# Side-chain preferences of a minibinder against archease

The surface considered here combines an exposed helix, a neighbouring strand and a loop bearing aromatic residues. It belongs to the protein archease from a Candidatus Diapherotrites archaeon, and a 79-residue minibinder covers it mainly with two helices.

Target sequence: MGVVMSYELFEHRADIGVRGKGKTCEQAFEECAKAMFSAMVDVERVAPKKKVQFDAHASDLEALLPEFLNNLLYVRDVQGMVFSRFEVKDLRQGPGQWGLKASAWGEKFDPNRHEPKTEVKAATFYQLSVRKTPQGFVAECVVDV

Starting binder sequence: QNISVYVDDDDDDDDDDDDKDIKFVLMAMKLFKENKDYFLELLKKEYGGGISDAELKNLYHKYVRKMLKKLFKIYKENQ

Folding the sequences together gives this model.
């Protein structure tokens, strides 16, 4: 009776990195959100008709990015919406935590008009970075597809 | 934590129902945010030792996504 040795390949979807850049950290977050939705739809075909607003909080600046992105995905999931315009305000350290105020504009998803691409299931903490550079700010993470 | 629902209407009569639905979702999201430590501890107990902080945080977001879908389904069934 021989020793059973085995290996296997798992089906793997290529995950996607999303990165935003701007003169402010708020702008880098906004661009990161646009990158994430551009992976899912043709954002230029999404009319910025309806606005939603929410706050996000996290223990540190870097953790605030996936919190912000995942709240957008929660609204997409439940309301069937996609977004094309984003605004981040009041990104700051408060007592014991970091916070921001977010707005997003979009409409109900229409697969015939919005040109669907890849579903993003979650923004993750993998390769998460929020950093200041000589040109401004960069915000990035891996999103699970 | 203040959650505001603000919807710019472009003459679509369906928007009143969408506004109520969006408000419900944002309030449910606030519930999870206000009780984040409780839900993290619940998940930590369920999945046991050895889970990293990053894995726990990723798991939390998957959990919230699942729970929001369930809560919204219940909400729609009781309208």
């Amino acid at each position: 009776m021989g020793v059973v040795m085995s290996y296997e390949l798992f089906e793997h979807r290529a995950d996607i990195g999303v990165r935003g850049k701007g003169k402010t950290c708020e702008q880098a977050f906004e661009e990161c959100a646009k990158a994430m939705f551009s992976a899912m739809v043709d954002v230029e075909r999404v009319a910025p008709k309806k606005k939603v607003q929410f706050d996000a909080h996290a223990s540190d600046l870097e953790a605030l990015l996936p919190e912000f992105l995942n709240n957008l995905l929660y609204v997409r999931d439940v309301q069937g919406m996609v977004f094309s315009r984003f605004e981040v305000k009041d990104l700051r350290q408060g007592p014991g935590q970091w916070g921001l105020k977010a707005s997003a504009w979009g409409e109900k998803f229409d697969p015939n008009r919005h040109e669907p691409k890849t579903e993003v299931k979650a923004a993750t903490f993998y390769q998460l970075s929020v950093r200041k550079t000589p040109q401004g700010f960069v915000a990035e993470c891996v999103v699970d597809v | 934590q203040n959650i505001s629902v603000y919807v710019d209407d472009d003459d679509d009569d369906d928007d009143d129902d969408d506004d109520k639905d969006i408000k419900f979702v944002l309030m449910a999201m606030k519930l999870f945010k206000e009780n984040k430590d409780y839900f993290l501890e619940l998940l930590k107990k369920e999945y046991g030792g050895g889970i990293s902080d990053a894995e726990l945080k990723n798991l939390y977001h998957k959990y919230v996504r699942k729970m929001l879908k369930k809560l919204f389904k219940i909400y729609k069934e009781n309208q």

All structures and binding effects described here are computed, and none has been measured. Each variant is made from and compared with the parent sequence, meaning the best design up to that point. Substitutions are carried forward only where stated.

## 1. I22L

Binder I22, in the first helix, rests against target V52 and Q79. With leucine in its place, the modelled interface improves greatly, and I22L enters the parent sequence. L22 keeps only the V52 contact, so the contacts alone do not explain the gain. Leucine's greater helix propensity may contribute.

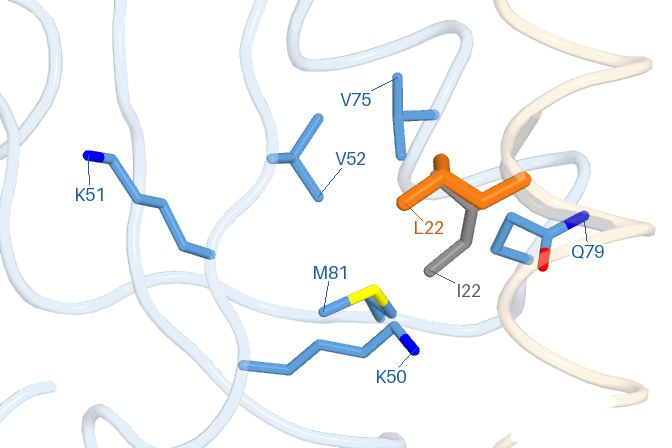
I22L beside target V52, V75 and Q79, with the old side chain gray, the new one orange and target residues blue. Only one of the repeated predictions is pictured each time, with dashes for its possible hydrogen bonds; the text follows the consensus of the predictions, so the two can differ.

## 2. F72R

In the second helix, binder F72 lies against target V78. The arginine variant is a far poorer predicted binder. No reliable placement on the target emerges, perhaps because a charged group is ill suited to covering valine.

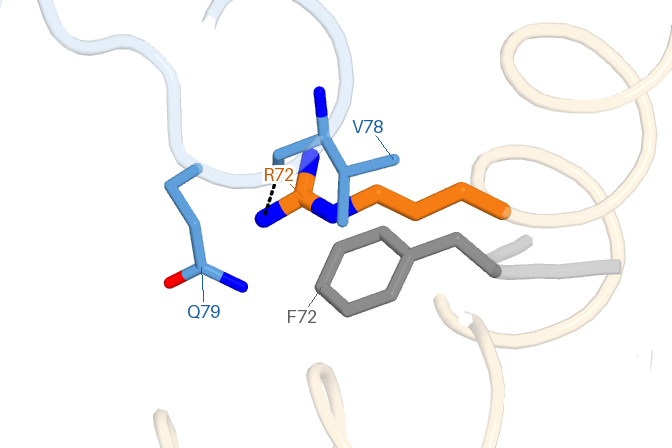
F72R with target V78 and Q79.

## 3. N58I

Binder N58 touches target T124 and hydrogen-bonds to the backbone of target F125. The predicted effect of isoleucine is negative. I58 still meets T124, but its side chain cannot hydrogen-bond, a likely cost. Binder K33 also loses its bond to target N71.

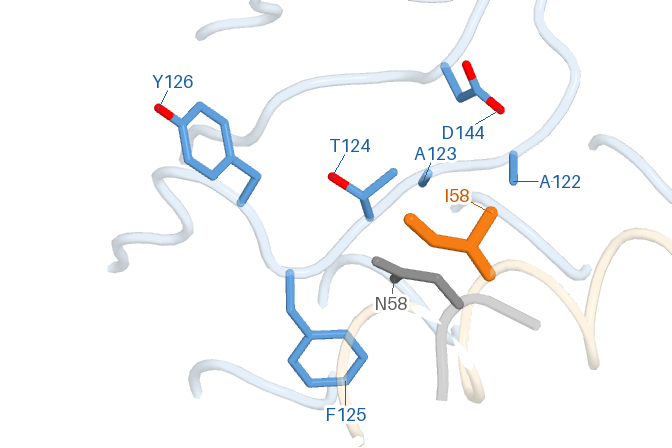
N58I near target T124, F125 and Y126.

## 4. N58A

Alanine now replaces the same asparagine beside target T124 and F125. It too is expected to hurt binding. A58 makes no lasting contact, and the two substitutions together suggest that the polar amide matters in this parent sequence.

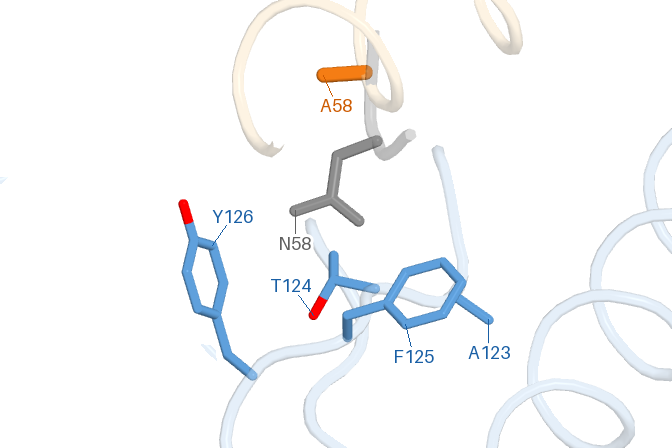
N58A near target A123, T124 and F125.

## 5. K57Y

Binder K57 leans on target F125. Tyrosine makes the modelled interaction much stronger and is retained. Y57 keeps that contact and hydrogen-bonds to target E67 and N70 and to the backbone of P66 and E67. Binder H61 gains contacts, while N58 loses its hold on the target loop. A ring that both packs and presents a hydroxyl plausibly outweighs that loss.

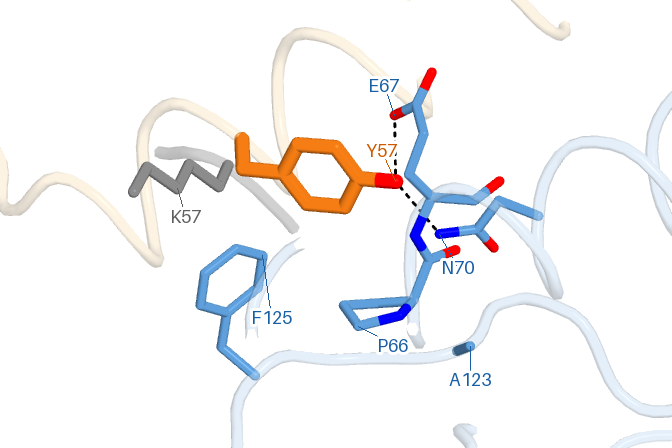
K57Y among target P66, E67, N70 and F125.

## 6. D21Q

Binder D21 only grazes target Q79. With glutamine, the modelled interface deteriorates. Q21 is just as peripheral and binder K33 gains packing against target N71, so the contacts offer no clear cause.

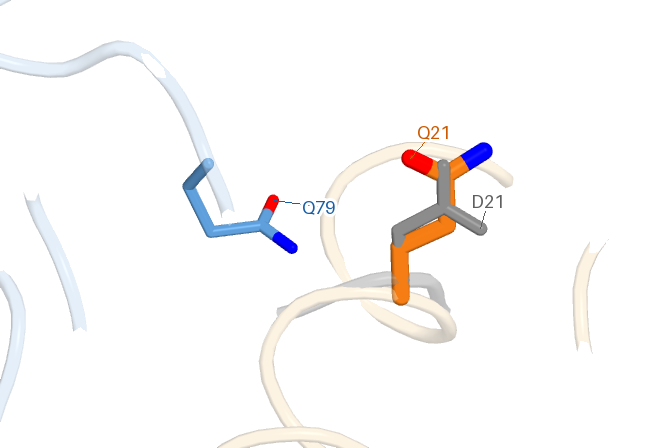
D21Q beside target Q79.

## 7. E55L

Binder E55 has no persistent partner on the target. Leucine leaves predicted binding essentially unchanged and is not adopted. L55 finds no partner either, which probably accounts for the indifference.

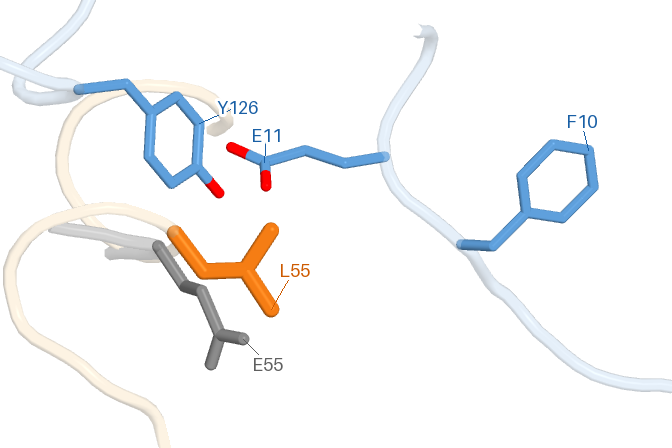
E55L with target F10, E11 and Y126.

## 8. Y6Q/L68V

In the current parent sequence, binder Y6 makes no stable target contact, while L68 sits against target Y74. The predicted effect of the pair is strongly negative. Q6 remains unengaged, V68 merely brushes target V78, and the binder's first helix loses contacts with target V52, N71 and Q79. Valine may be too short to reach Y74, although its effect is not isolated.

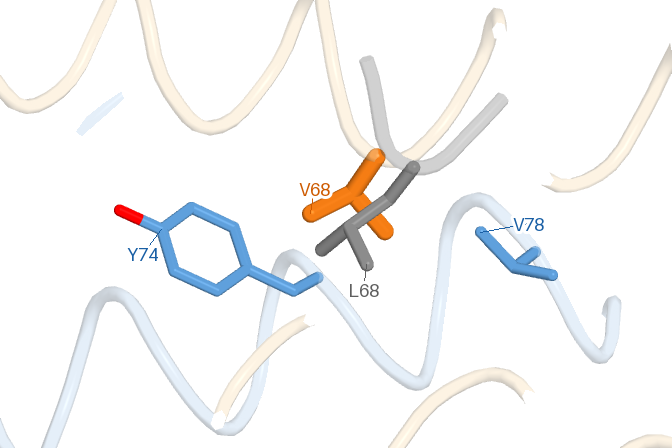
L68V with target Y74 and V78.

## 9. V64M/F72Y

Binder V64 and F72 contact target Y74 and V78, respectively. The modelled interaction stays about the same, and the parent sequence stands. Both new residues keep those contacts, and Y72 adds a hydrogen bond to target Q79. Preserved packing may explain the tolerance, though opposing effects could also cancel.

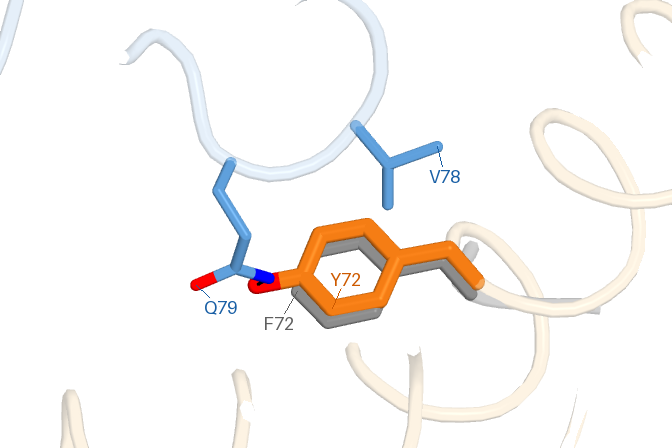
F72Y beside target V78 and Q79.

## 10. D19Q

Binder D19 forms a salt bridge with target K50. Glutamine yields a poorer predicted binder. Neutral Q19 holds no regular contact, and although binder D18 takes over the pairing with K50, this apparently does not compensate.

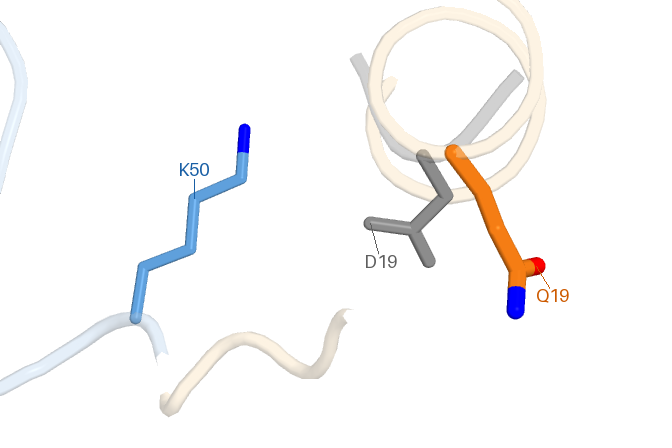
D19Q with target K50.

## 11. L22E

Binder L22 rests on target V52. On changing it to glutamate, the modelled interaction gets much weaker. E22 forms a salt bridge with target K50 and touches Q79, but leaves V52. Nonpolar coverage of that valine seems more valuable than an added charge pair.

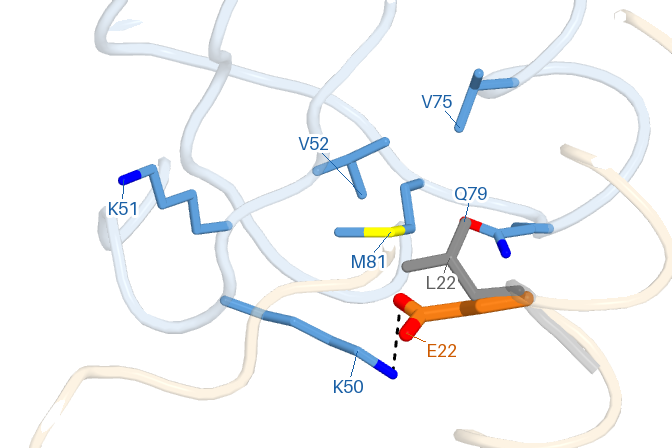
L22E near target K50, V52 and Q79.

## 12. K33L/V64D

Binder K33 hydrogen-bonds to target N71 and the D55 backbone, while binder V64 meets target Y74. The modelled interface deteriorates severely with these substitutions, and no dependable bound arrangement is found. Lost hydrogen bonds, a carboxylate placed against an aromatic ring, or both could be responsible.

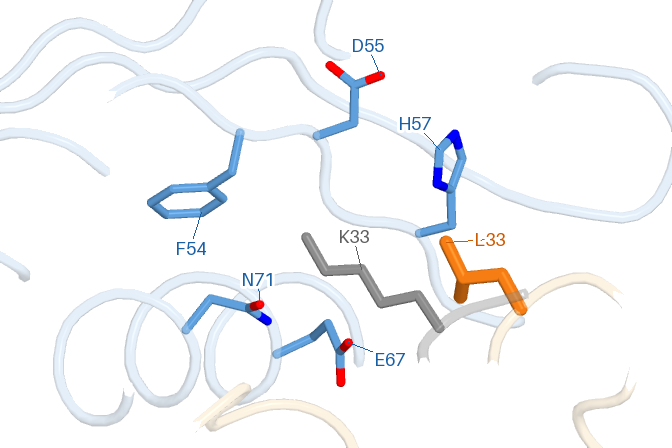
K33L, laid onto the parent's pose, near target D55, E67 and N71.

## 13. K36S

Binder K36 makes a salt bridge with target E67. Serine is expected to hurt binding considerably. The short, neutral S36 engages nothing steadily, and binder contacts with target V52, N70 and N71 also lapse. The charge pair may therefore help to seat the wider interface.

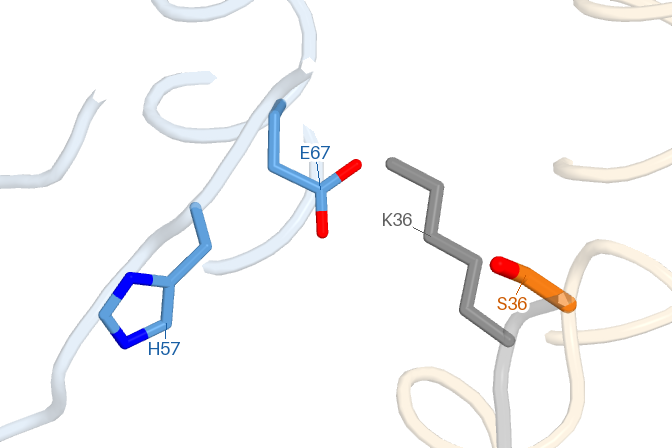
K36S with target H57 and E67.

## 14. D8Q/L68M

Binder D8, in a loop, has no consistent target contact, whereas L68 touches target Y74. The predicted effect of replacing both is negative. Q8 stays free, M68 shifts to target V78, and binder Y57 loses its bond to target N70. As in variant 8, leaving Y74 is a plausible cause, but a loop substitution again confounds the comparison.

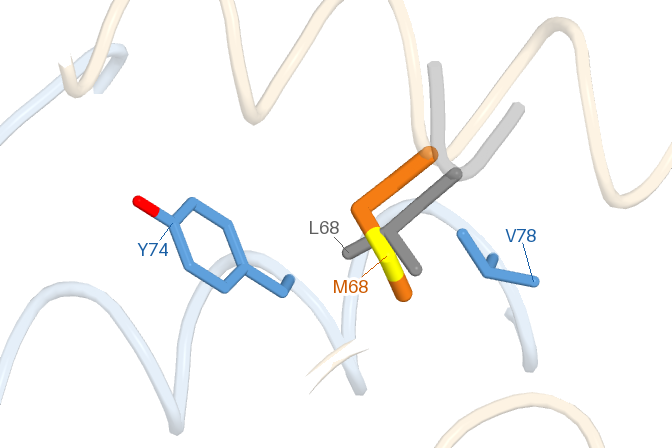
L68M with target Y74 and V78.

## 15. M29F

Binder M29 nestles among target N71, Y74 and V75. Phenylalanine gives a much poorer predicted binder. Its position on the target cannot be assigned with confidence, possibly because a rigid ring does not fit where flexible methionine does.

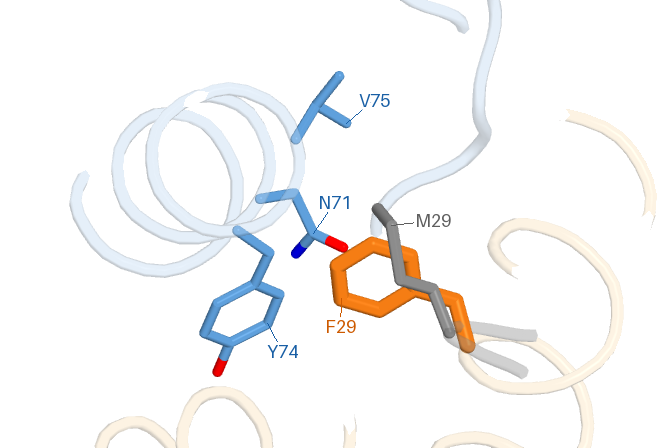
M29F, laid onto the parent's pose, among target N71, Y74 and V75.

## 16. K33Q/R65K

Binder K33 bonds to target N71 and the D55 backbone. Binder R65 forms salt bridges with target D77 and E119 and bonds to the K121 backbone, but lies near the like charge of target R76. The modelled interface improves, and both substitutions join the parent sequence.

Q33 lies against target A56 and H57, hydrogen-bonding to the H57 backbone and to E67. K65 keeps the links to target D77 and K121 and touches Y74, without the E119 bridge or the close approach to R76. New hydrogen bonds and reduced repulsion may each contribute, but their effects cannot be separated.

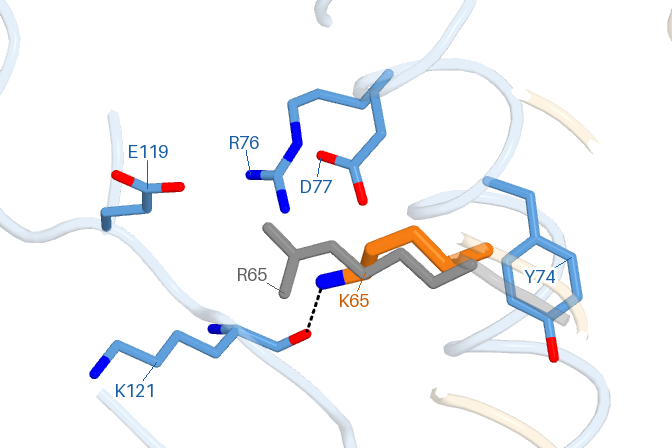
R65K among target Y74, R76, D77, E119 and K121.

## 17. K36I

Binder K36 still pairs with target E67 in the new parent sequence. With isoleucine, the modelled interaction gets weaker. I36 has no stable partner, and binder L22 and M29 lose contact with target K50 and F54, respectively. Since neither serine nor isoleucine matches lysine, its charge and reach probably matter.

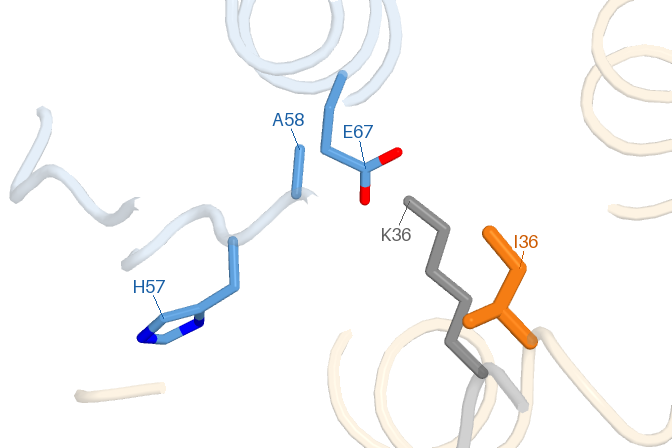
K36I near target H57, A58 and E67.

## The resulting design and the target's preferences

The best design overall carries I22L/K33Q/K57Y/R65K. It is a far better predicted binder than the starting design, and its interface is modelled with confidence.

Final binder sequence: QNISVYVDDDDDDDDDDDDKDLKFVLMAMKLFQENKDYFLELLKKEYGGGISDAELYNLYHKYVKKMLKKLFKIYKENQ

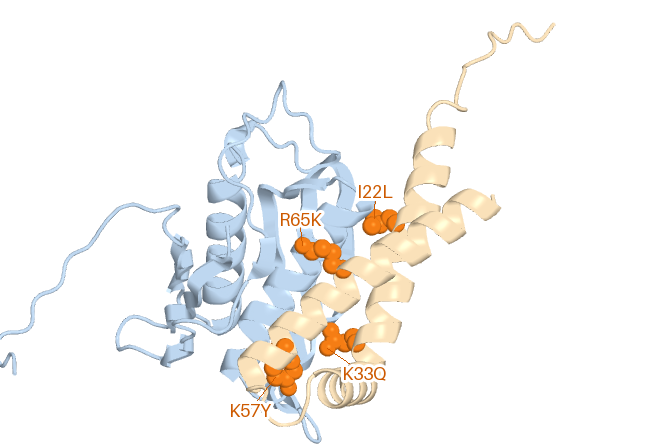
The final complex, with the target pale blue, the binder pale orange and side chains that differ from the start as orange spheres.

The predictions favor a nonpolar centre over target V52, Y74, V75 and V78. On the binder, this means leucine at 22, flexible methionine at 29 and an aromatic ring at 72, supported by V25, a nonpolar residue at 64 and probably leucine at 68. Tyrosine is preferred at binder position 57, where it still lies against target F125 in the final model, although its earlier hydrogen bonds do not persist.

Around this centre, the models favor complementary charges: binder D19 opposite target K50, binder K36 opposite target E67, and binder K65 opposite target D77. The evidence for K65 and the hydrogen-bonding Q33 applies only to the two together. The predictions argue against placing charge on the nonpolar patch, putting a bulky ring at binder position 29, or removing the salt bridges at positions 19 and 36.